# A nanobody against the helix and tail of UPF0102 protein A2243_00370

A tyrosine at the very end of the target chain was the landmark of this site on UPF0102 protein A2243_00370. In the starting model, a nanobody met that tyrosine and a nearby helix using its three binding loops, CDR1, CDR2 and CDR3. Every structure and every effect on binding described here came from computation, not experiment.

Target sequence: MTFQRKKLGKEGEEAAVKFLVSNGYKIIKKNFRNYLGEIDIIAEDKDTICFVEVKTRSSDQYDSPFEAVSPKKQVKITRVAVSYLQSIDKMEAKARFDVIGIDYEKEGKERISIVKDAFEAQY

Starting nanobody: QVQLQESGGGLVEAGGSLRLSCLGSGLTSSLFLVGWFRQAPGKEREFVASIGLYLPGTNYADSVKGRFTISRDNAKNTVYLQMSSLKPEDTAVYYCAGEDLSDNVVWGQGTQVTVSS

Backbone model:
């Protein structure tokens, strides 16, 4: 289980990065971590800084890249995002939260989708 | 240490308007959330409004929705509370408070708002 999750996580990260780049995003950081938590990908979509959460699922579950990030997770991601913006002194930057869903089907095929502006900052 | 200073309080007739200011050196570099609270004589301090400093997001108490507007000017390290359609029950000392990412809260000294009928 642990080995498969680490492998899928790395492959999932690589798939998400390729998807973002193919959609015009510029990757700023991957696996951003600090004392407050972590953000999977920080990227730029034109003039907007995007804090990207990557969700992966393995099942016949209905395709829902739109499954909400939990309220607790939203608060944690918000705080990490603020800490990043403070560290680069970008008080007036345009920023948003995006969610990438990666659904792995039985045949090893993957479907990747994105929800731009998936949630607002949670205080 | 961020220190907050409120201003703009005073005496105003019912139906009138006032704009409060909350100024703090280092407000935008240290805090991520700023709010206004108020305390009427003999009552507990209550939430009025809040605004995020780096990311969008405002919140208002139901009693002030549609009448009060919180805003910020990061270049001036200032958060504003525009109060309109003021009522006698809005009479209180108004406090500015800020929160940092370590859950520390700092308070201003307060500014008196008095709404006469």
């Amino acid at each position: 289980m642990t080995f498969q999750r680490k492998k899928l996580g790395k492959e999932g990260e690589e798939a998400a990065v390729k998807f973002l780049v193919s959609n015009g995003y510029k990757i700023i950081k991957k696996n951003f971590r600090n004392y407050l938590g972590e953000i999977d990908i920080i990227a730029e979509d034109k003039d907007t800084i995007c804090f990207v959460e990557v969700k992966t699922r393995s099942s016949d579950q209905y395709d829902s890249p739109f499954e909400a990030v939990s309220p607790k997770k939203q608060v944690k991601i918000t705080r990490v995002a603020v800490s990043y913006l403070q560290s680069i002194d970008k008080m007036e930057a345009k920023a948003r939260f995006d969610v990438i869903g990666i659904d792995y089907e039985k045949e090893g095929k993957e479907r990747i989708s994105i929800v731009k502006d998936a949630f607002e900052a949670q205080y | 240490q961020v220190q907050l200073q409120e201003s703009g309080g005073g005496l105003v007739e019912a139906g009138g308007s006032l704009r409060l200011s909350c100024l703090g050196s280092g407000l935008t570099s240290s805090l991520f959330l700023v709010g206004w609270f108020r305390q009427a004589p003999g009552k507990e301090r209550e939430f009025v409004a809040s605004i995020g400093l780096y990311l969008p997001g405002t919140n208002y108490a139901d009693s002030v929705k549609g009448r009060f507007t919180i805003s910020r000017d990061n270049a001036k390290n200032t958060v504003y509370l525009q109060m309109s359609s003021l009522k006698p029950e809005d009479t209180a000392v108004y406090y500015c408070a800020g929160e940092d990412l370590s859950d520390n809260v700092v308070w201003g000294q307060g500014t008196q708002v008095t709404v006469s009928s």

Numbering runs sequentially along each chain and follows no antibody scheme. Each round mutated the current lead, the best design up to that point, beginning with the starting nanobody.

## CDR1 and CDR3 along the helix

Round 1 combined L31Y in CDR1 with G52A in CDR2 and was predicted to be deleterious. Binder L31 had only grazed target Q86, and binder G52 had grazed the terminal Y123. The variant could not be placed reliably on the target, so neither larger side chain could be singled out as the cause.

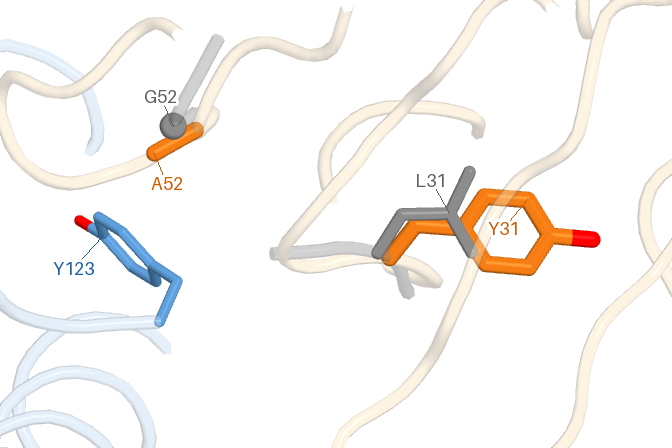
G52A and L31Y are shown with target Y123, with old side chains in gray, new ones in orange and target residues in blue. In every panel, a dashed line is a polar contact in that particular model; some don't hold up in repeat predictions, and the text doesn't count them.

In round 2, S29L in CDR1 was predicted to be strongly deleterious. The serine had made only marginal contact with target Q86, and the leucine variant had no trustworthy placement. So light a contact did not explain so large a loss.

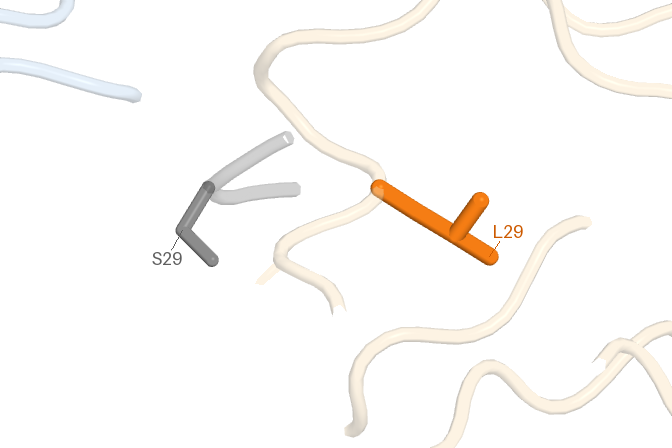
S29L is overlaid on the earlier design's pose, with no target residue near enough to draw.

Round 3 paired F32Y in CDR1 with L101P in CDR3, and the prediction was severely deleterious. Binder F32 had rested against target V82 and Y123, while binder L101 lay among L36, R79, V82 and S83, with a backbone hydrogen bond to R79. No dependable complex emerged. Proline restricts the backbone and lacks an amide hydrogen, so it may have disturbed CDR3, although the new tyrosine hydroxyl could also have contributed.

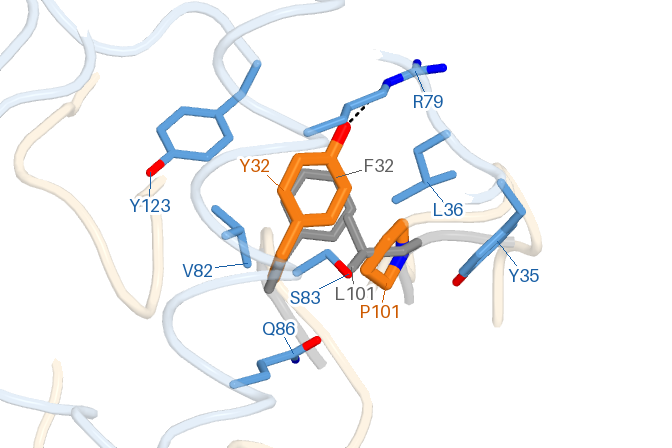
L101P and F32Y appear with target residues including L36, R79, V82 and Y123.

G57L in CDR2 and L101Y, tried together in round 4, were predicted to be strongly deleterious. Binder G57 had just reached target Y123, whereas L101 was well seated against the helix. Added bulk at either position might have crowded the interface, but the model was too uncertain to show it.

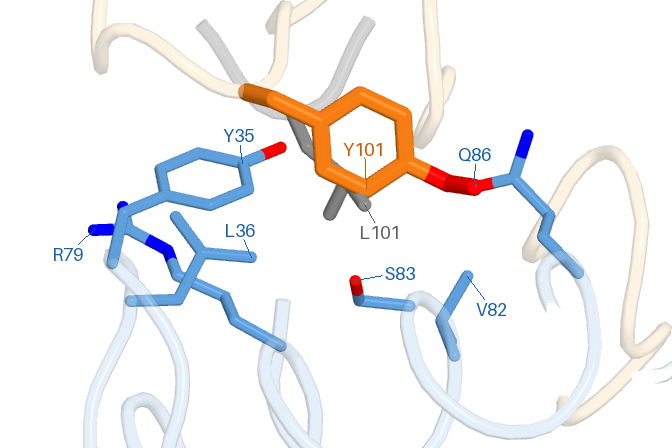
L101Y is shown with target Y35, L36, R79, V82, S83 and Q86.

Round 5 introduced S29R and L101I, a pair predicted to be deleterious. The arginine gained a salt bridge to target D89 and a backbone hydrogen bond to Q86. The isoleucine still touched target L36, R79 and V82 but lost S83 and the hydrogen bond to R79, and binder T28 left target M91. Isoleucine branches closer to the backbone than leucine, and a poorer fit may have outweighed the new polar contacts.

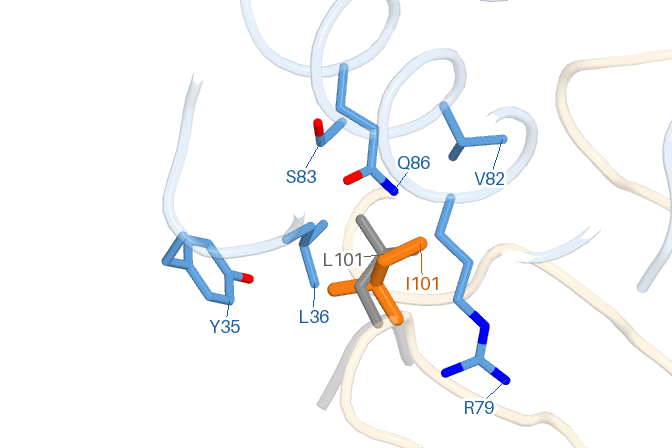
L101I is drawn with target residues including L36, R79, V82 and S83.

## CDR2 and the surroundings of the target's tail

In round 6, L55M in CDR2 was predicted to be neutral, leaving the starting design as the current lead. Leucine had nestled against target V82, L85, F97 and A121. Methionine kept L85, F97 and the backbone hydrogen bond to Y123, but exchanged V82 and A121 for F51, A95 and R96. Binder Y54 also lost target K90, and binder L101 lost V82. Gains and losses apparently balanced.

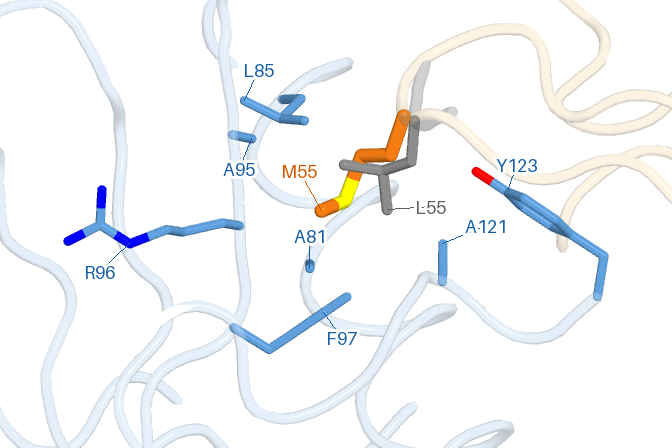
L55M is shown among target A81, L85, A95, R96, F97, A121 and Y123.

Round 7 joined G57A with E99I in CDR3, and the combination was predicted to be beneficial. Where glycine had brushed target Y123, alanine settled against both A121 and Y123. Binder position 99 gave up its salt bridge to target R79 and kept no persistent contact. The added methyl plausibly filled a small gap, though neither mutation was tested alone. Both were carried forward in the current lead.

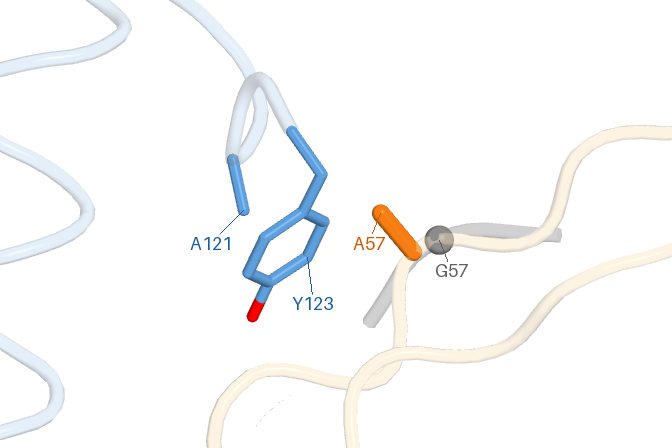
G57A appears beside target A121 and Y123.

For L33A in CDR1, tested in round 8, the prediction was deleterious. Both leucine and alanine touched target Y123, so no partner was lost outright. The shorter side chain probably covered less of the ring or gave the neighboring loops less support.

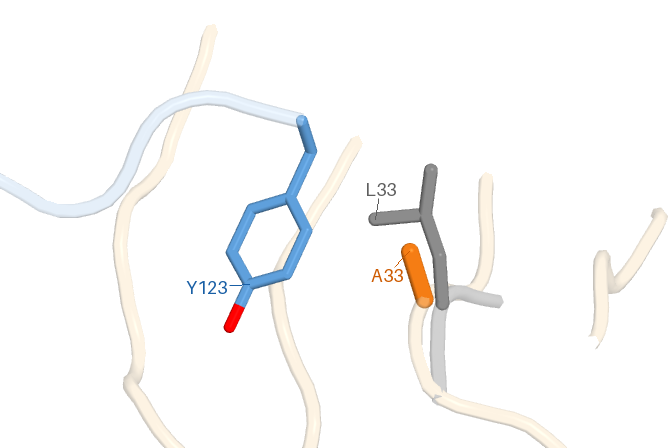
L33A is shown next to target Y123.

Round 9 applied L55M to the updated lead, and it was predicted to be neutral. Methionine made the same exchange of target partners as before, while binder L101 lost its backbone hydrogen bond to target R79. Leucine stayed.

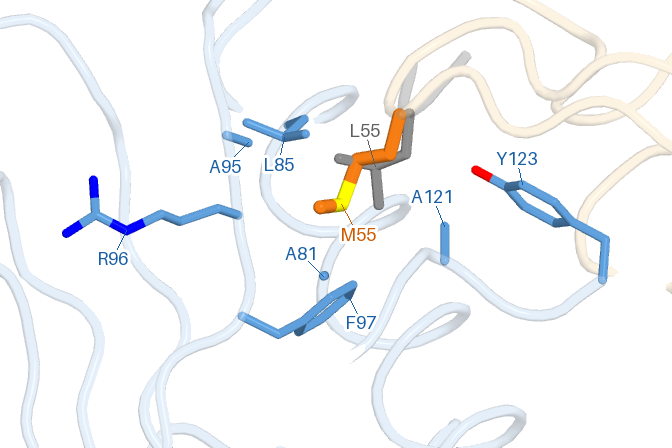
L55M is drawn with target residues including L85, A95, F97 and A121.

Round 10 made two CDR2 mutations, Y54W and A57D, which were predicted to be highly deleterious. Binder Y54 had spread across target V82, L85, Q86, K90 and M91, and binder A57 had lain against A121 and Y123. The variant found no convincing placement. Tryptophan may have been too large, or aspartate may have put a charge where a methyl had fitted.

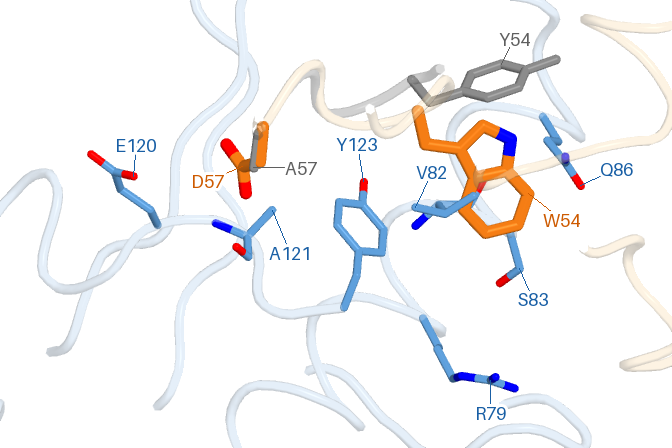
Y54W and A57D are overlaid on the earlier pose, with target residues including V82, Q86, E120 and Y123.

## The loops around target R79 and Q86

In round 11, S30Q in CDR1 and L101H were together predicted to be deleterious. Glutamine, like serine, only skimmed target Q86. Histidine retained target L36, V82 and S83 and hydrogen-bonded to Q86, but lost its hold on R79. Binder T28 gained a backbone hydrogen bond to Q86 and binder F32 reached R79, while binder T28, Y54 and L55 lost target M91, V82 and A121, respectively. The new contacts seemingly did not repay the lost packing.

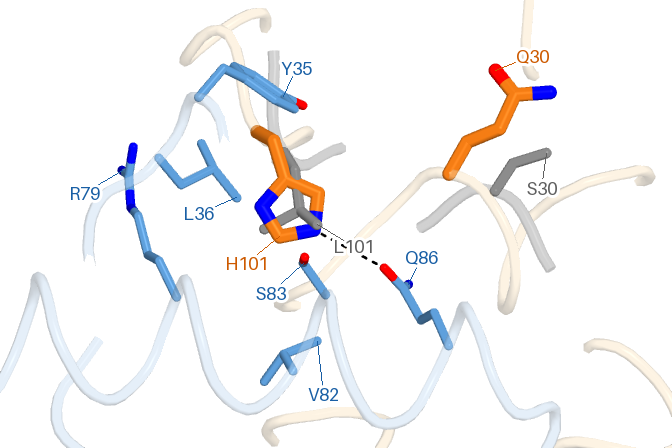
L101H and S30Q appear with target residues including L36, R79, V82 and Q86.

Round 12 tested D100T in CDR3, which was predicted to be beneficial and joined the current lead. Neither aspartate nor threonine made a lasting contact with the target. Elsewhere, binder S29 and S30 gained backbone hydrogen bonds to target Q86, and framework residue N74 added packing against target E92, although binder T28 lost M91. The effect was presumably indirect, perhaps through loop shape or the removal of a negative charge.

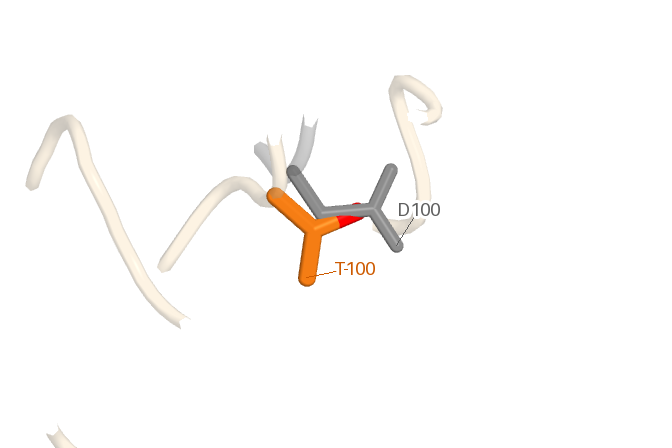
D100T is shown with no target residue close enough to draw.

L31N in CDR1, the mutation in round 13, was predicted to be strongly deleterious. Leucine had scarcely touched target Q86, yet the asparagine variant could not be positioned with confidence. One possibility was that leucine helped hold CDR1 in shape, which would also fit the result of round 1.

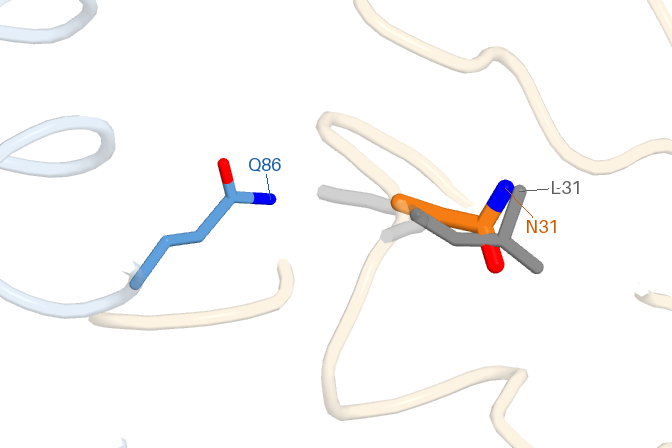
L31N is superimposed on the earlier pose, beside target Q86.

## The nonpolar surface from helix to tail

Round 14 combined F32K with G52E and was predicted to be severely deleterious. Binder F32 had bridged target V82 and Y123, with binder G52 at the fringe of that tyrosine. No reliable arrangement emerged. Charged groups are costly to strip of water, so either could have been unsuitable on this largely nonpolar surface.

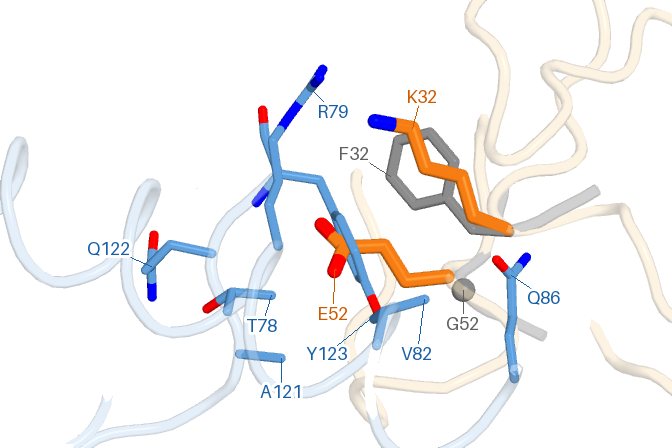
F32K and G52E are laid onto the earlier pose, with target residues including R79, V82 and Y123.

In round 15, the CDR3 mutations L101A and D103G were predicted to be highly deleterious. Both original residues had engaged target R79, L101 through packing and a backbone hydrogen bond, and D103 through a salt bridge. The variant's placement was uncertain, but trimming both side chains probably removed much of the loop's grip.

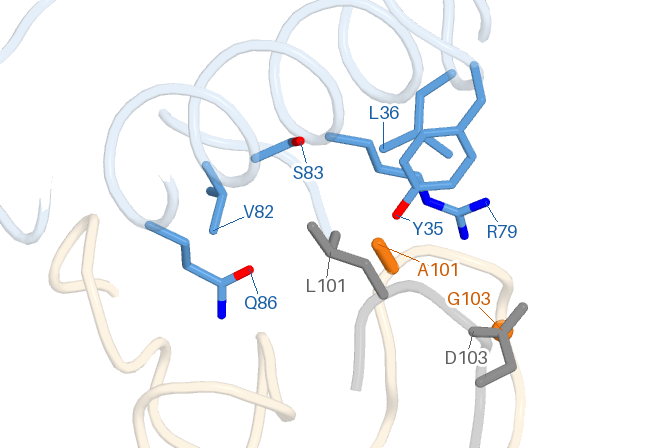
L101A and D103G are shown with target residues including L36, R79, V82 and S83.

Round 16 made the single mutation Y54K, and the prediction was strongly deleterious. Lysine still reached target V82, Q86 and M91 but lost L85 and K90. Binder S30 lost its hydrogen bond to Q86, and binder L55 and N74 lost packing against target A121 and E92, respectively, although binder F32 gained R79. A narrow, charged chain apparently could not replace the broad ring.

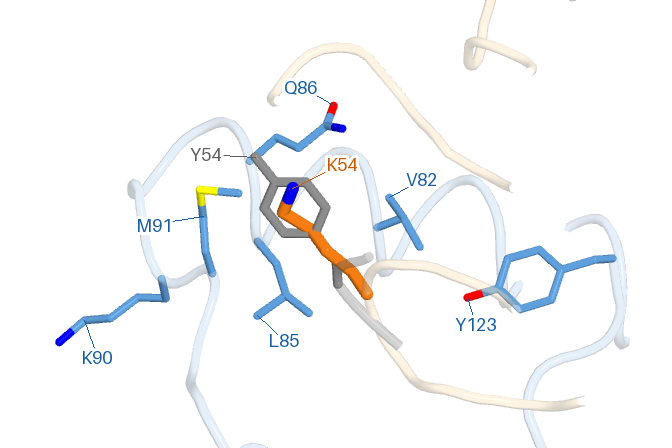
Y54K appears among target V82, L85, Q86, K90, M91 and Y123.

L55I and A57F, paired in round 17, were predicted to be severely deleterious. Isoleucine kept all of leucine's partners and added target A95, while phenylalanine kept alanine's and added target E120. These contacts did not explain the loss, though strain from the altered branching or the bulky ring was possible.

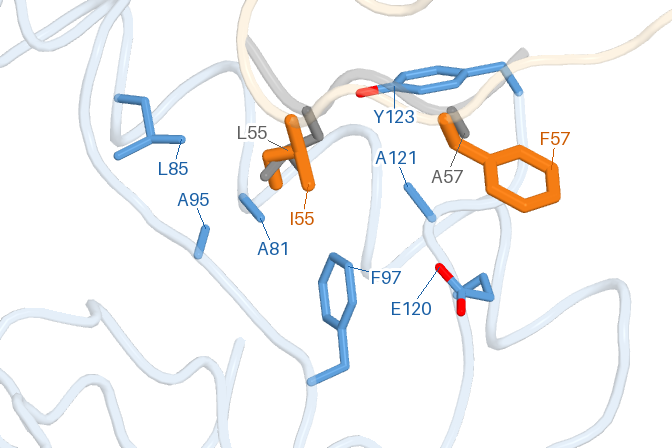
L55I and A57F are drawn with target residues including L85, F97, E120 and Y123.

Round 18 returned to L55M, which was again predicted to be neutral. Methionine traded target V82 and A121 for F51, A95 and R96 while keeping L85, F97 and the backbone hydrogen bond to Y123. The pocket seemed to accept either side chain, and the current lead was unchanged.

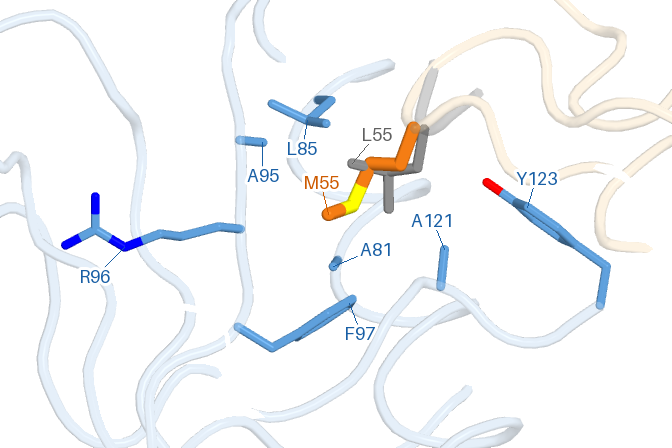
L55M is shown with target residues including L85, A95, R96 and F97.

## The whole interface

The best design was the one from round 12, carrying G57A, E99I and D100T. Together these mutations were predicted to be strongly beneficial relative to the start, and the interface was modelled with moderate confidence.

Final nanobody: QVQLQESGGGLVEAGGSLRLSCLGSGLTSSLFLVGWFRQAPGKEREFVASIGLYLPATNYADSVKGRFTISRDNAKNTVYLQMSSLKPEDTAVYYCAGITLSDNVVWGQGTQVTVSS

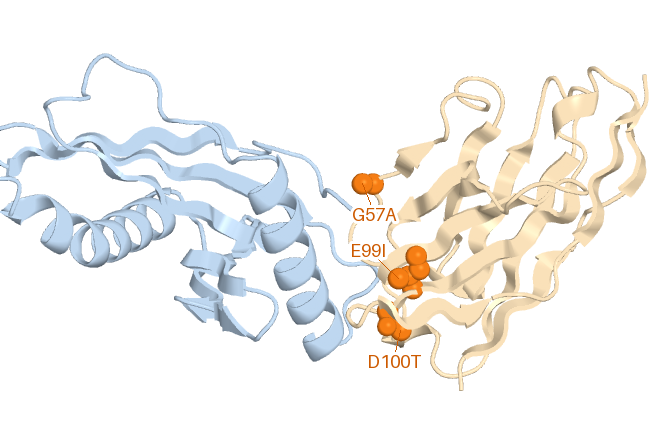
The final complex is shown with the target in pale blue, the binder in pale orange and the side chains changed by G57A, E99I and D100T as orange spheres.

The predictions favored a binder that covered the surface from target V82 and L85 to Y123 with well-fitted aromatic and aliphatic side chains. In the binder, that meant tyrosine rather than lysine at 54, leucine or methionine at 55, and leucine rather than alanine at 33. F32, G52 and a small alanine at 57 completed this patch, though they were varied only in paired mutations.

Around target R79, the predictions favored keeping binder L101 and the D103 salt bridge. Every replacement of L101 fared worse, always alongside a second mutation, whereas the salt bridge from binder E99 was dispensable in the company of G57A. Positions with little direct contact mattered too: threonine was preferred to aspartate at 100, leucine to asparagine at 31, and serine to leucine at 29, where CDR1 hydrogen-bonded to target Q86.

The changes to avoid, by these predictions, were charges in the nonpolar patch, bulky residues at binder position 57, and trimming the side chains that met target R79 and Y123. Reaching more target residues was not enough to improve predicted binding.